# Exploring side-chain replacements in a minibinder against a Streptomyces DUF6924 protein

The target is a DUF6924 domain-containing protein from an unclassified Streptomyces, possibly just one domain of it.

Target sequence: MRVLPAFEPTGRDPADDVDPVIVRTDYTDEGAWRAVAAALRSAWDAESGAEARFHLIDDPRWDGATPEELVRAARGVENLSAVFVADAVTLRSSSRPLLALDLCADEDEDLDPAYYQELIDNPPAREFRTVPGEVHTVQLCLAVGNVSFPELAVMASQDAEGVLRSP

Starting binder: SEERIEKQREYNLEIMLKNEALAKAILKVSKRWQIHYPGLSSEYSDLVIEVAKEALREIKEEEK

The predicted pose of the binder on its target:
């Protein structure tokens, strides 16, 4: 069993779910990682006045962490609806697709199977891939709830590569 | 639990709409999604746009 550090995105205001949290889980290619980080910084539309901010977890102790491990580690973080993972797929694919993870999954621990069998049999999508340019847009939509996580996953699935892209 | 998530989202929206830059961002993002994904024109999505417009009007009135 691996020991993971505390999930503490540096500089995050727990009252504010605006800036995405990105976790790096592949540590084999620093150049590819820097390209992902640069794409994230350049992606947000400055005309709105909202700067391209994000909170990076760039610590080799997260190397190879699974989506399940990340969701569990992030469970106690206040007012955080999603996390974005830069993994091996992100670093090796030309579209740099980050894995978006739904952090509201802790709500399924309250489900009584006798009354919620349809949700157990057909659970909503809890992850999807997105290009760096849509990460801030996804975060903002999830924070206010005007587009649901499963709806974003459906939109990603319409792409030939299963990746949510800039229109 | 879904009720708690919905209340948290409403709280997030209210807090973010007190910030002019974030209110502009919410409005711009929501309109972009409706243009490119017209099947997402939900009652709540329309509400988010309208409350963002109202928040921006209120911010401008306070500045007078």
């Amino acid at each position: 069993m691996r020991v993971l550090p505390a999930f503490e995105p540096t500089g995050r205001d727990p009252a504010d779910d605006v800036d995405p949290v990105i976790v790096r889980t592949d540590y084999t290619d620093e150049g590819a990682w820097r390209a992902v980080a640069a794409a994230l910084r350049s992606a947000w539309d400055a005309e709105s006045g909202a700067e391209a901010r994000f909170h990076l977890i760039d610590d080799p102790r997260w190397d190879g962490a699974t989506p399940e491990e990340l969701v569990r580690a992030a469970r106690g973080v206040e007012n955080l609806s999603a996390v974005f993972v830069a993994d091996a797929v992100t670093l090796r694919s030309s579209s740099r697709p980050l894995l978006a993870l739904d952090l509201c999954a802790d709500e399924d621990e309250d489900l009584d199977p006798a009354y919620y069998q349809e949700l157990i049999d057909n659970p909503p999508a809890r992850e999807f891939r997105t290009v760096p340019g849509e990460v801030h847009t996804v975060q903002l939509c999830l924070a206010v709830g005007n587009v649901s996580f499963p709806e974003l996953a459906v939109m990603a699935s319409q792409d030939a590569e299963g990746v949510l892209r800039s229109p | 639990s879904e009720e708690r998530i919905e209340k948290q989202r409403e709280y997030n929206l209210e807090i973010m709409l007190k910030n002019e830059a974030l209110a502009k961002a919410i409005l711009k993002v929501s309109k972009r999604w409706q243009i490119h994904y017209p099947g997402l024109s939900s009652e709540y999505s329309d509400l988010v746009i309208e409350v963002a417009k109202e928040a921006l009007r209120e911010i401008k009135e306070e500045e007078k």

All structures and outcomes here are computed predictions, judged at the binding interface rather than measured.

## Design 1

With p.Ala21Arg + p.Ala25Met + p.Ser30Met, all in helix 2, predicted binding is stronger. Ala21 rests against target Gly49, whereas arginine forms a salt bridge with target Asp19, despite lying near the like-charged target Arg53. Met25 reaches target Trp44 and His136, beyond alanine's grasp. Met30 packs against target Asn146 where serine made a hydrogen bond. Longer side chains probably fill unused space, though their contributions cannot be separated. This becomes the parent sequence.

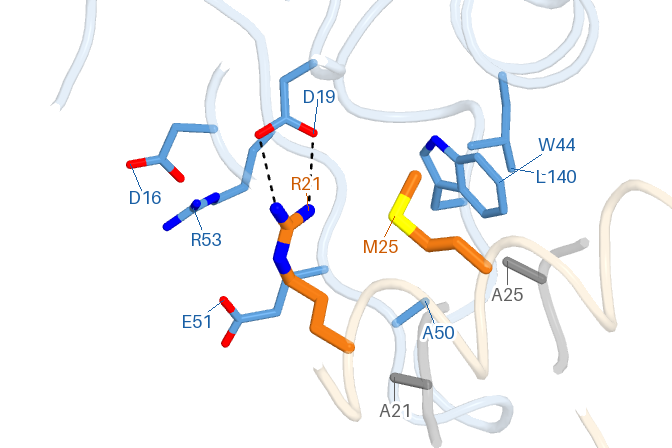
Replacements p.Ala21Arg + p.Ala25Met, with old side chains gray, new ones orange and target residues, including Asp19, Trp44 and Arg53, blue. Throughout, dashed lines are the polar contacts of just the one model drawn; the text goes by what most predictions agree on, which may be fewer bonds.

## Design 2

The combination p.Val29His + p.Leu40Lys + p.Tyr44Glu is predicted to bind more weakly. In helix 2, His29 gains a hydrogen bond to target Asn146 but gives up valine's packing against target Trp44 and Thr137. Lys40 replaces a marginal loop contact with none. In helix 3, Glu44 loses tyrosine's packing and its hydrogen bond to the target's Val144 backbone, a plausible cost. The parent sequence stays.

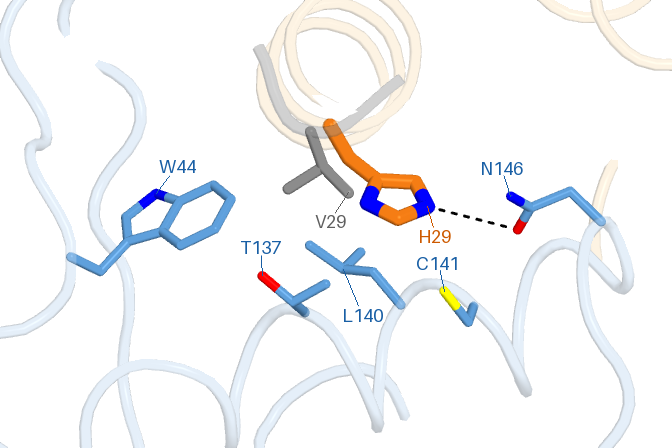
Replacement p.Val29His beside target Thr137, Leu140 and Asn146.

## Design 3

Together, p.Leu22Val + p.Ser45Thr are predicted to boost binding greatly. The smaller Val22 in helix 2 keeps contact with target Val18 while releasing target Ala15. In helix 3, Thr45 hydrogen-bonds to target Asn146, which serine only grazes. Binder Arg21 also gains a hydrogen bond to the target's Glu51 backbone, and binder Met25 packs against target Val18 and Leu140. Helix 2 may therefore be seating more snugly. Both replacements join the parent sequence.

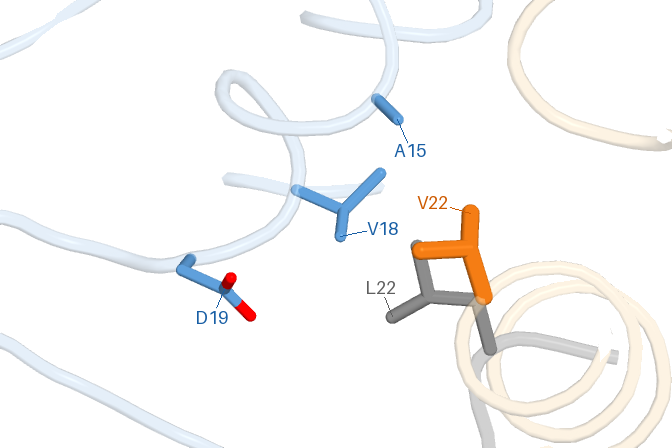
Replacement p.Leu22Val beside target Ala15, Val18 and Asp19.

## Design 4

The set p.Arg9Met + p.Met16Leu + p.Tyr37Trp ranks far worse and is dropped. In helix 1, Met9 settles against target Gly145, which arginine only brushes, but Leu16 trades methionine's contacts with target Pro14, Ala143 and Val144 for target Ala15. Branched leucine may lack the reach to span that patch. In the loop, Trp37 keeps tyrosine's partners, target Met155 and Pro167. Binder Thr45 loses its hydrogen bond.

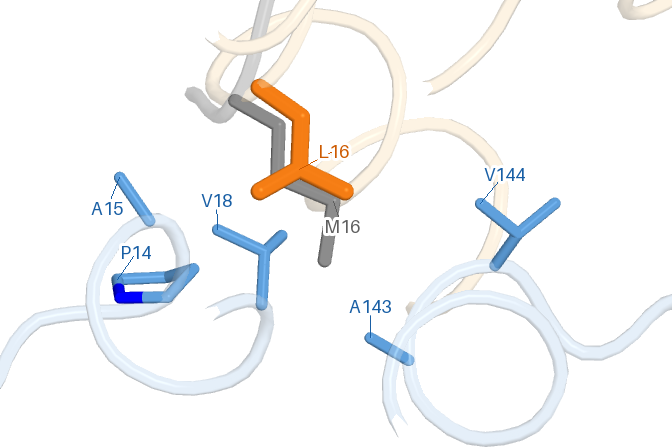
Replacement p.Met16Leu among target Pro14, Ala15, Ala143 and Val144.

## Design 5

In helix 1, p.Ile5Gly + p.Met16Leu is expected to hurt binding. Neither residue at position 5 holds a steady target contact, while Leu16 again leaves methionine's patch for target Ala15. Binder Asn12 also lets go of target Pro14. This points toward position 16, although glycine could also loosen the helix. Neither replacement is kept.

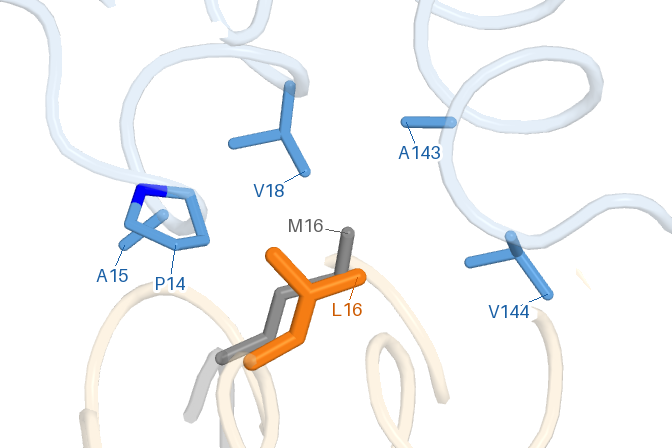
Replacement p.Met16Leu near target Pro14, Ala15 and Val144.

## Design 6

Predicted binding is much weaker with p.Met16Trp + p.Met30Val + p.Tyr44Phe. Trp16 hydrogen-bonds to target Asp17 but leaves target Pro14 and Val144. Short Val30 forfeits methionine's packing against target Cys141, Val144 and Asn146. Phe44 still packs but, lacking a hydroxyl, loses the hydrogen bond to the target's Val144 backbone. Contacts gained elsewhere apparently fail to compensate, and the parent sequence stands.

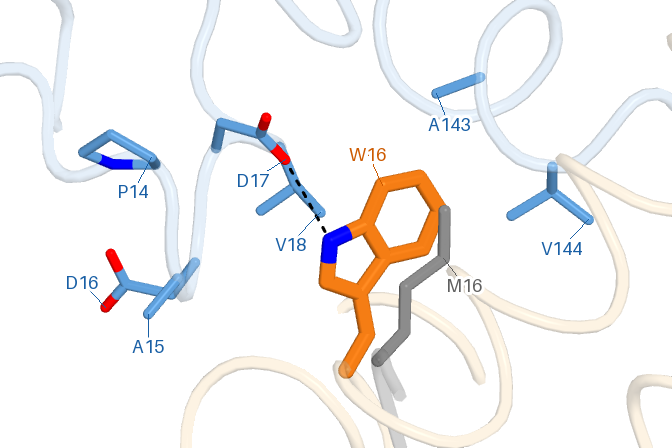
Replacement p.Met16Trp near target Pro14, Asp17, Val18 and Ala143.

## Design 7

The trio p.Ser1His + p.Met16Asp + p.Arg21Trp ranks far worse and is discarded. No reliable binding arrangement emerges, so the new contacts are unknown. The terminal Ser1 has no steady partner to lose. However, Asp16 puts a charge where methionine meets a nonpolar patch, and Trp21 cannot reproduce the salt bridge with target Asp19. Either could be responsible.

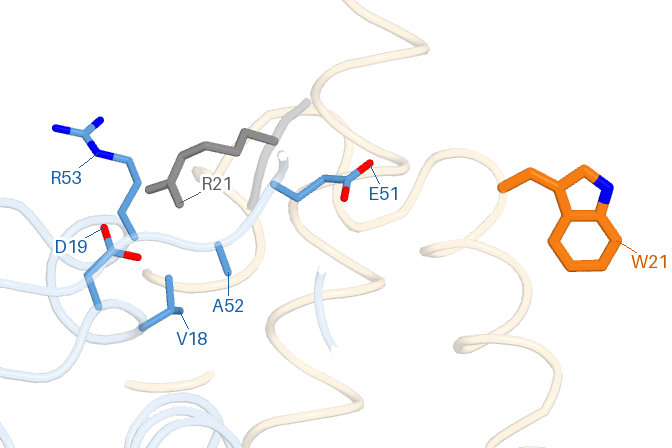
Replacement p.Arg21Trp, overlaid on the parent sequence's pose, near target Asp19, Glu51 and Arg53.

## Design 8

In helix 2, p.Arg32Lys + p.Trp33Val is predicted to diminish binding. Lys32 preserves arginine's salt bridge with target Glu134 and hydrogen bond to target Thr137. Trp33 spreads across target Thr137, Cys141, Val147, Leu152 and Met155, whereas valine only skims the surface. Leaving this largely hydrophobic pocket underfilled is the likelier cause. The parent sequence is retained.

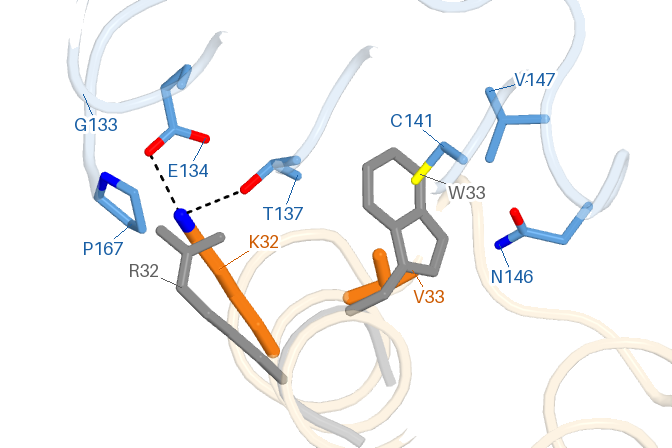
Replacements p.Arg32Lys + p.Trp33Val near target Glu134, Thr137, Cys141 and Val147.

## Design 9

The variant p.Arg21Ala + p.Met25Ala + p.Trp33Tyr is predicted to bind far more weakly and is set aside. Ala21 surrenders arginine's salt bridge and backbone hydrogen bond, and Ala25 loses methionine's packing against target Val18, Ala52 and Leu140. Tyr33 adds a hydrogen bond to target Glu134 but no longer reaches target Val147 or Leu152. The result fits a need for long side chains at 21 and 25, though tyrosine may share the blame.

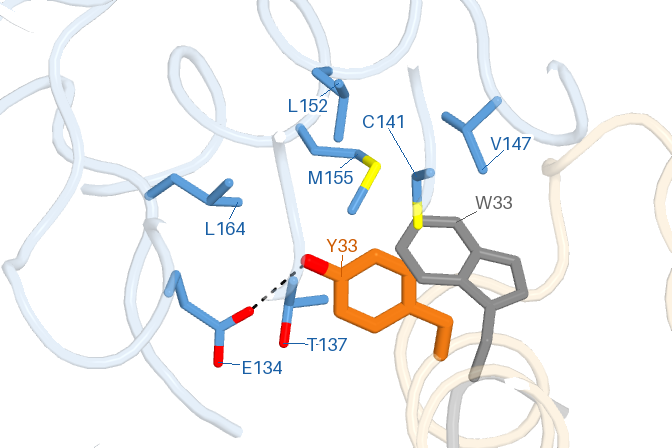
Replacement p.Trp33Tyr among target Glu134, Cys141, Val147 and Leu152.

## Design 10

The pair p.His36Asp + p.Tyr37Trp is expected to hurt binding badly. At the end of helix 2, Asp36 keeps histidine's contact with target Pro167 but brings negative charge near target Glu134. Trp37 extends to target Leu164 and Arg165. The binder shifts, and its helix 1 slips off target Pro14. Repulsion, added bulk or both may drive this movement. The parent sequence is unchanged.

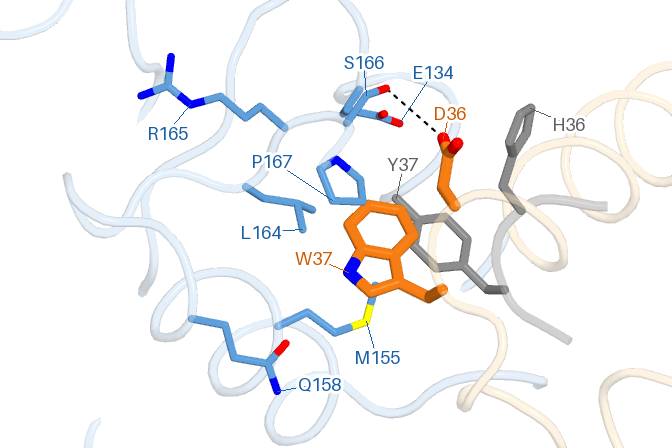
Replacements p.His36Asp + p.Tyr37Trp near target Glu134, Met155, Leu164 and Pro167.

## Design 11

With p.Arg21Gln + p.Lys24Glu + p.Val29Arg, all in helix 2, the design ranks much worse and is not kept. Neutral Gln21 loses the salt bridge and lies against target Ser48 and Ala50. Position 24 has no steady partner either way. Arg29 hydrogen-bonds to target Thr137 and the Gly133 backbone but abandons target Leu140. The binder moves, perhaps because a long, charged side chain fits poorly into valine's compact site.

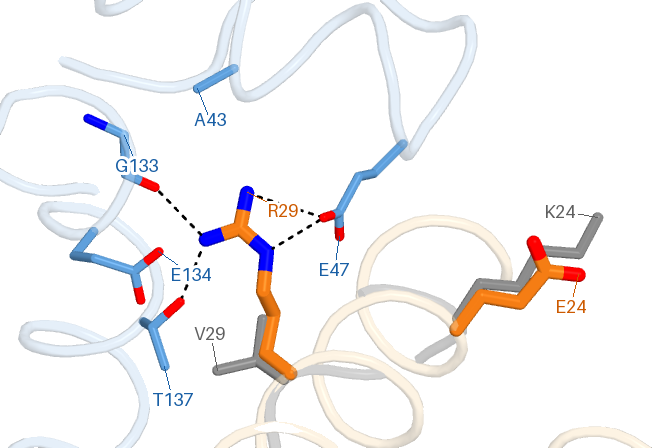
Replacements p.Lys24Glu + p.Val29Arg near target Glu47, Gly133 and Thr137, with the parent binder overlaid on the new pose.

## Design 12

Predicted binding is far weaker for p.Asn19Pro + p.Arg21Ser + p.Tyr37Arg, so the parent sequence remains. The complex is too uncertain to assign new contacts. Asn19 only brushes target Ala15, but proline could distort the loop before helix 2. Ser21 removes the charge that pairs with target Asp19, and Arg37 replaces a ring suited to target Met155 and Pro167.

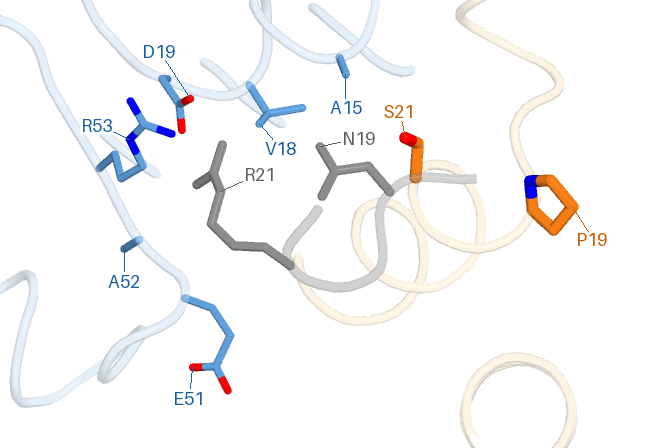
Replacements p.Asn19Pro + p.Arg21Ser, overlaid on the parent sequence's pose, near target Ala15, Asp19 and Arg53.

## Design 13

The combination p.Met16Leu + p.Trp33Val + p.Tyr37Trp ranks worse and is dropped. Leu16 again moves to target Ala15, and Val33 leaves the pocket mostly vacant. Trp37 now reaches target Glu134, Thr137 and Leu164, possibly using some of the freed space. That might explain why the decline is milder than in design 4, which shares Leu16 and Trp37, but the comparison is not clean.

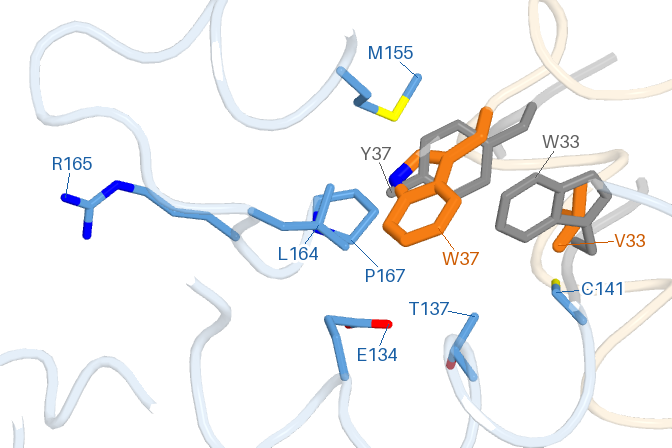
Replacements p.Trp33Val + p.Tyr37Trp near target Thr137, Cys141, Met155 and Leu164.

## Design 14

Introducing p.Ile26Met + p.Arg32Gln + p.Leu40Lys is predicted to diminish binding sharply. Met26 in helix 2 keeps isoleucine's partners, target Leu140 and Val144, and Lys40 still lies against target Met155. Gln32, however, loses all steady contact, including arginine's salt bridge with target Glu134. The missing positive charge is the clearest suspect, although binder Thr45 also loses its hydrogen bond. None is carried forward.

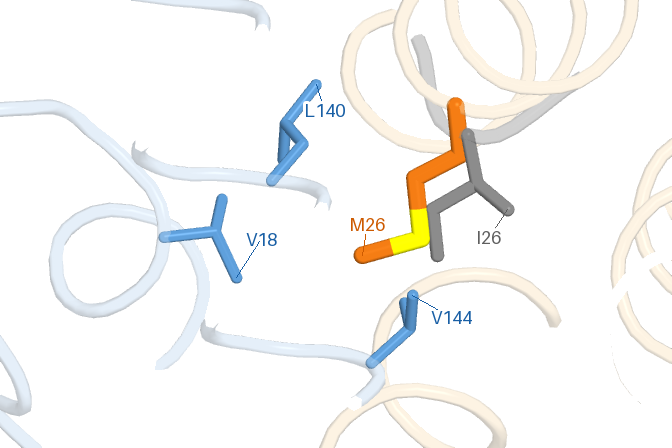
Replacement p.Ile26Met beside target Val18, Leu140 and Val144.

## Design 15

The design carrying p.Ile15Met + p.Met16Ile + p.Arg32Lys is predicted to bind much more weakly. In helix 1, both new residues leave target Pro14, and Ile16 only grazes target Val144, suggesting that shape matters as well as hydrophobicity. Lys32 keeps target Pro167 but loses the salt bridge and hydrogen bond it retains in design 8, so lysine seems an unreliable substitute. The parent sequence holds.

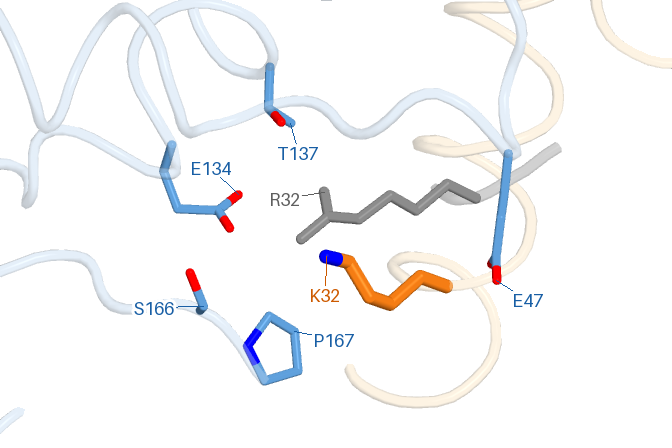
Replacement p.Arg32Lys near target Glu134, Thr137 and Pro167.

## Design 16

With p.Lys28Ala + p.Ser41His, predicted binding is essentially unchanged. In helix 2, Ala28 exchanges lysine's faint contact with target Ser48 for packing against target Trp44. Loop position 41 has no steady partner before or after. Small gains and losses elsewhere may cancel, and the parent sequence is kept.

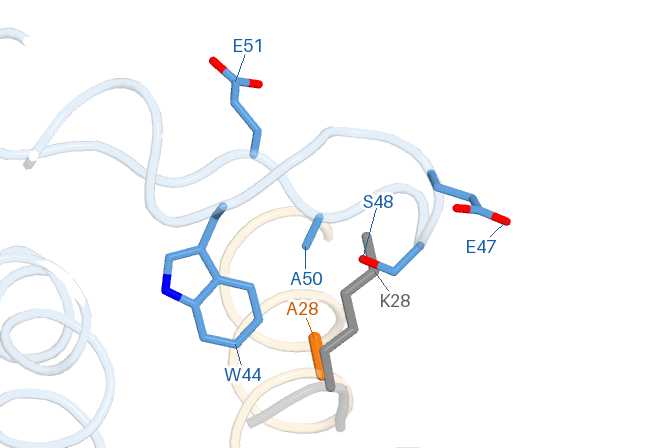
Replacement p.Lys28Ala near target Trp44, Glu47 and Ser48.

## What the target wants from a binder

Design 3 is the best overall, combining p.Ala21Arg + p.Leu22Val + p.Ala25Met + p.Ser30Met + p.Ser45Thr. It ranks far better than the start, and its interface is predicted with confidence.

Final binder: SEERIEKQREYNLEIMLKNERVAKMILKVMKRWQIHYPGLSSEYTDLVIEVAKEALREIKEEEK

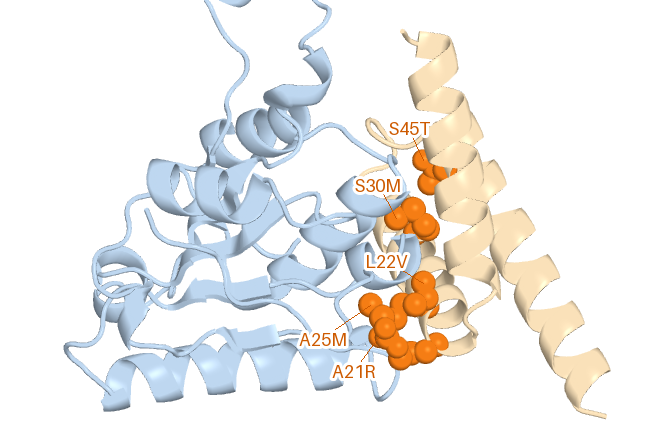
The final complex, with the target pale blue, the binder pale orange and side chains that differ from the start as orange spheres.

The predictions favor a hydrophobic face on helix 2: compact valines at 22 and 29, isoleucine at 26, flexible methionines at 25 and 30, and tryptophan at 33 to fill the pocket around target Cys141, Val147 and Leu152. Arginines at 21 and 32 flank this face, pairing with target Asp19 and Glu134.

On helix 1, Ile15 and unbranched Met16 cover target Pro14, with Met16 also reaching target Ala143 and Val144. Binder Tyr37 lies against target Met155 and Pro167. On helix 3, the hydroxyl-bearing Tyr44 and Thr45 hydrogen-bond to the target's Val144 backbone and Asn146, respectively. Binder positions 28 and 41 appear tolerant.

The predictions disfavor replacing Met16, shrinking binder residues 25, 30 or 33, removing either arginine, putting polar bulk at 29, or placing an acid near target Glu134. Because every design combines replacements, these preferences for individual positions remain inferences.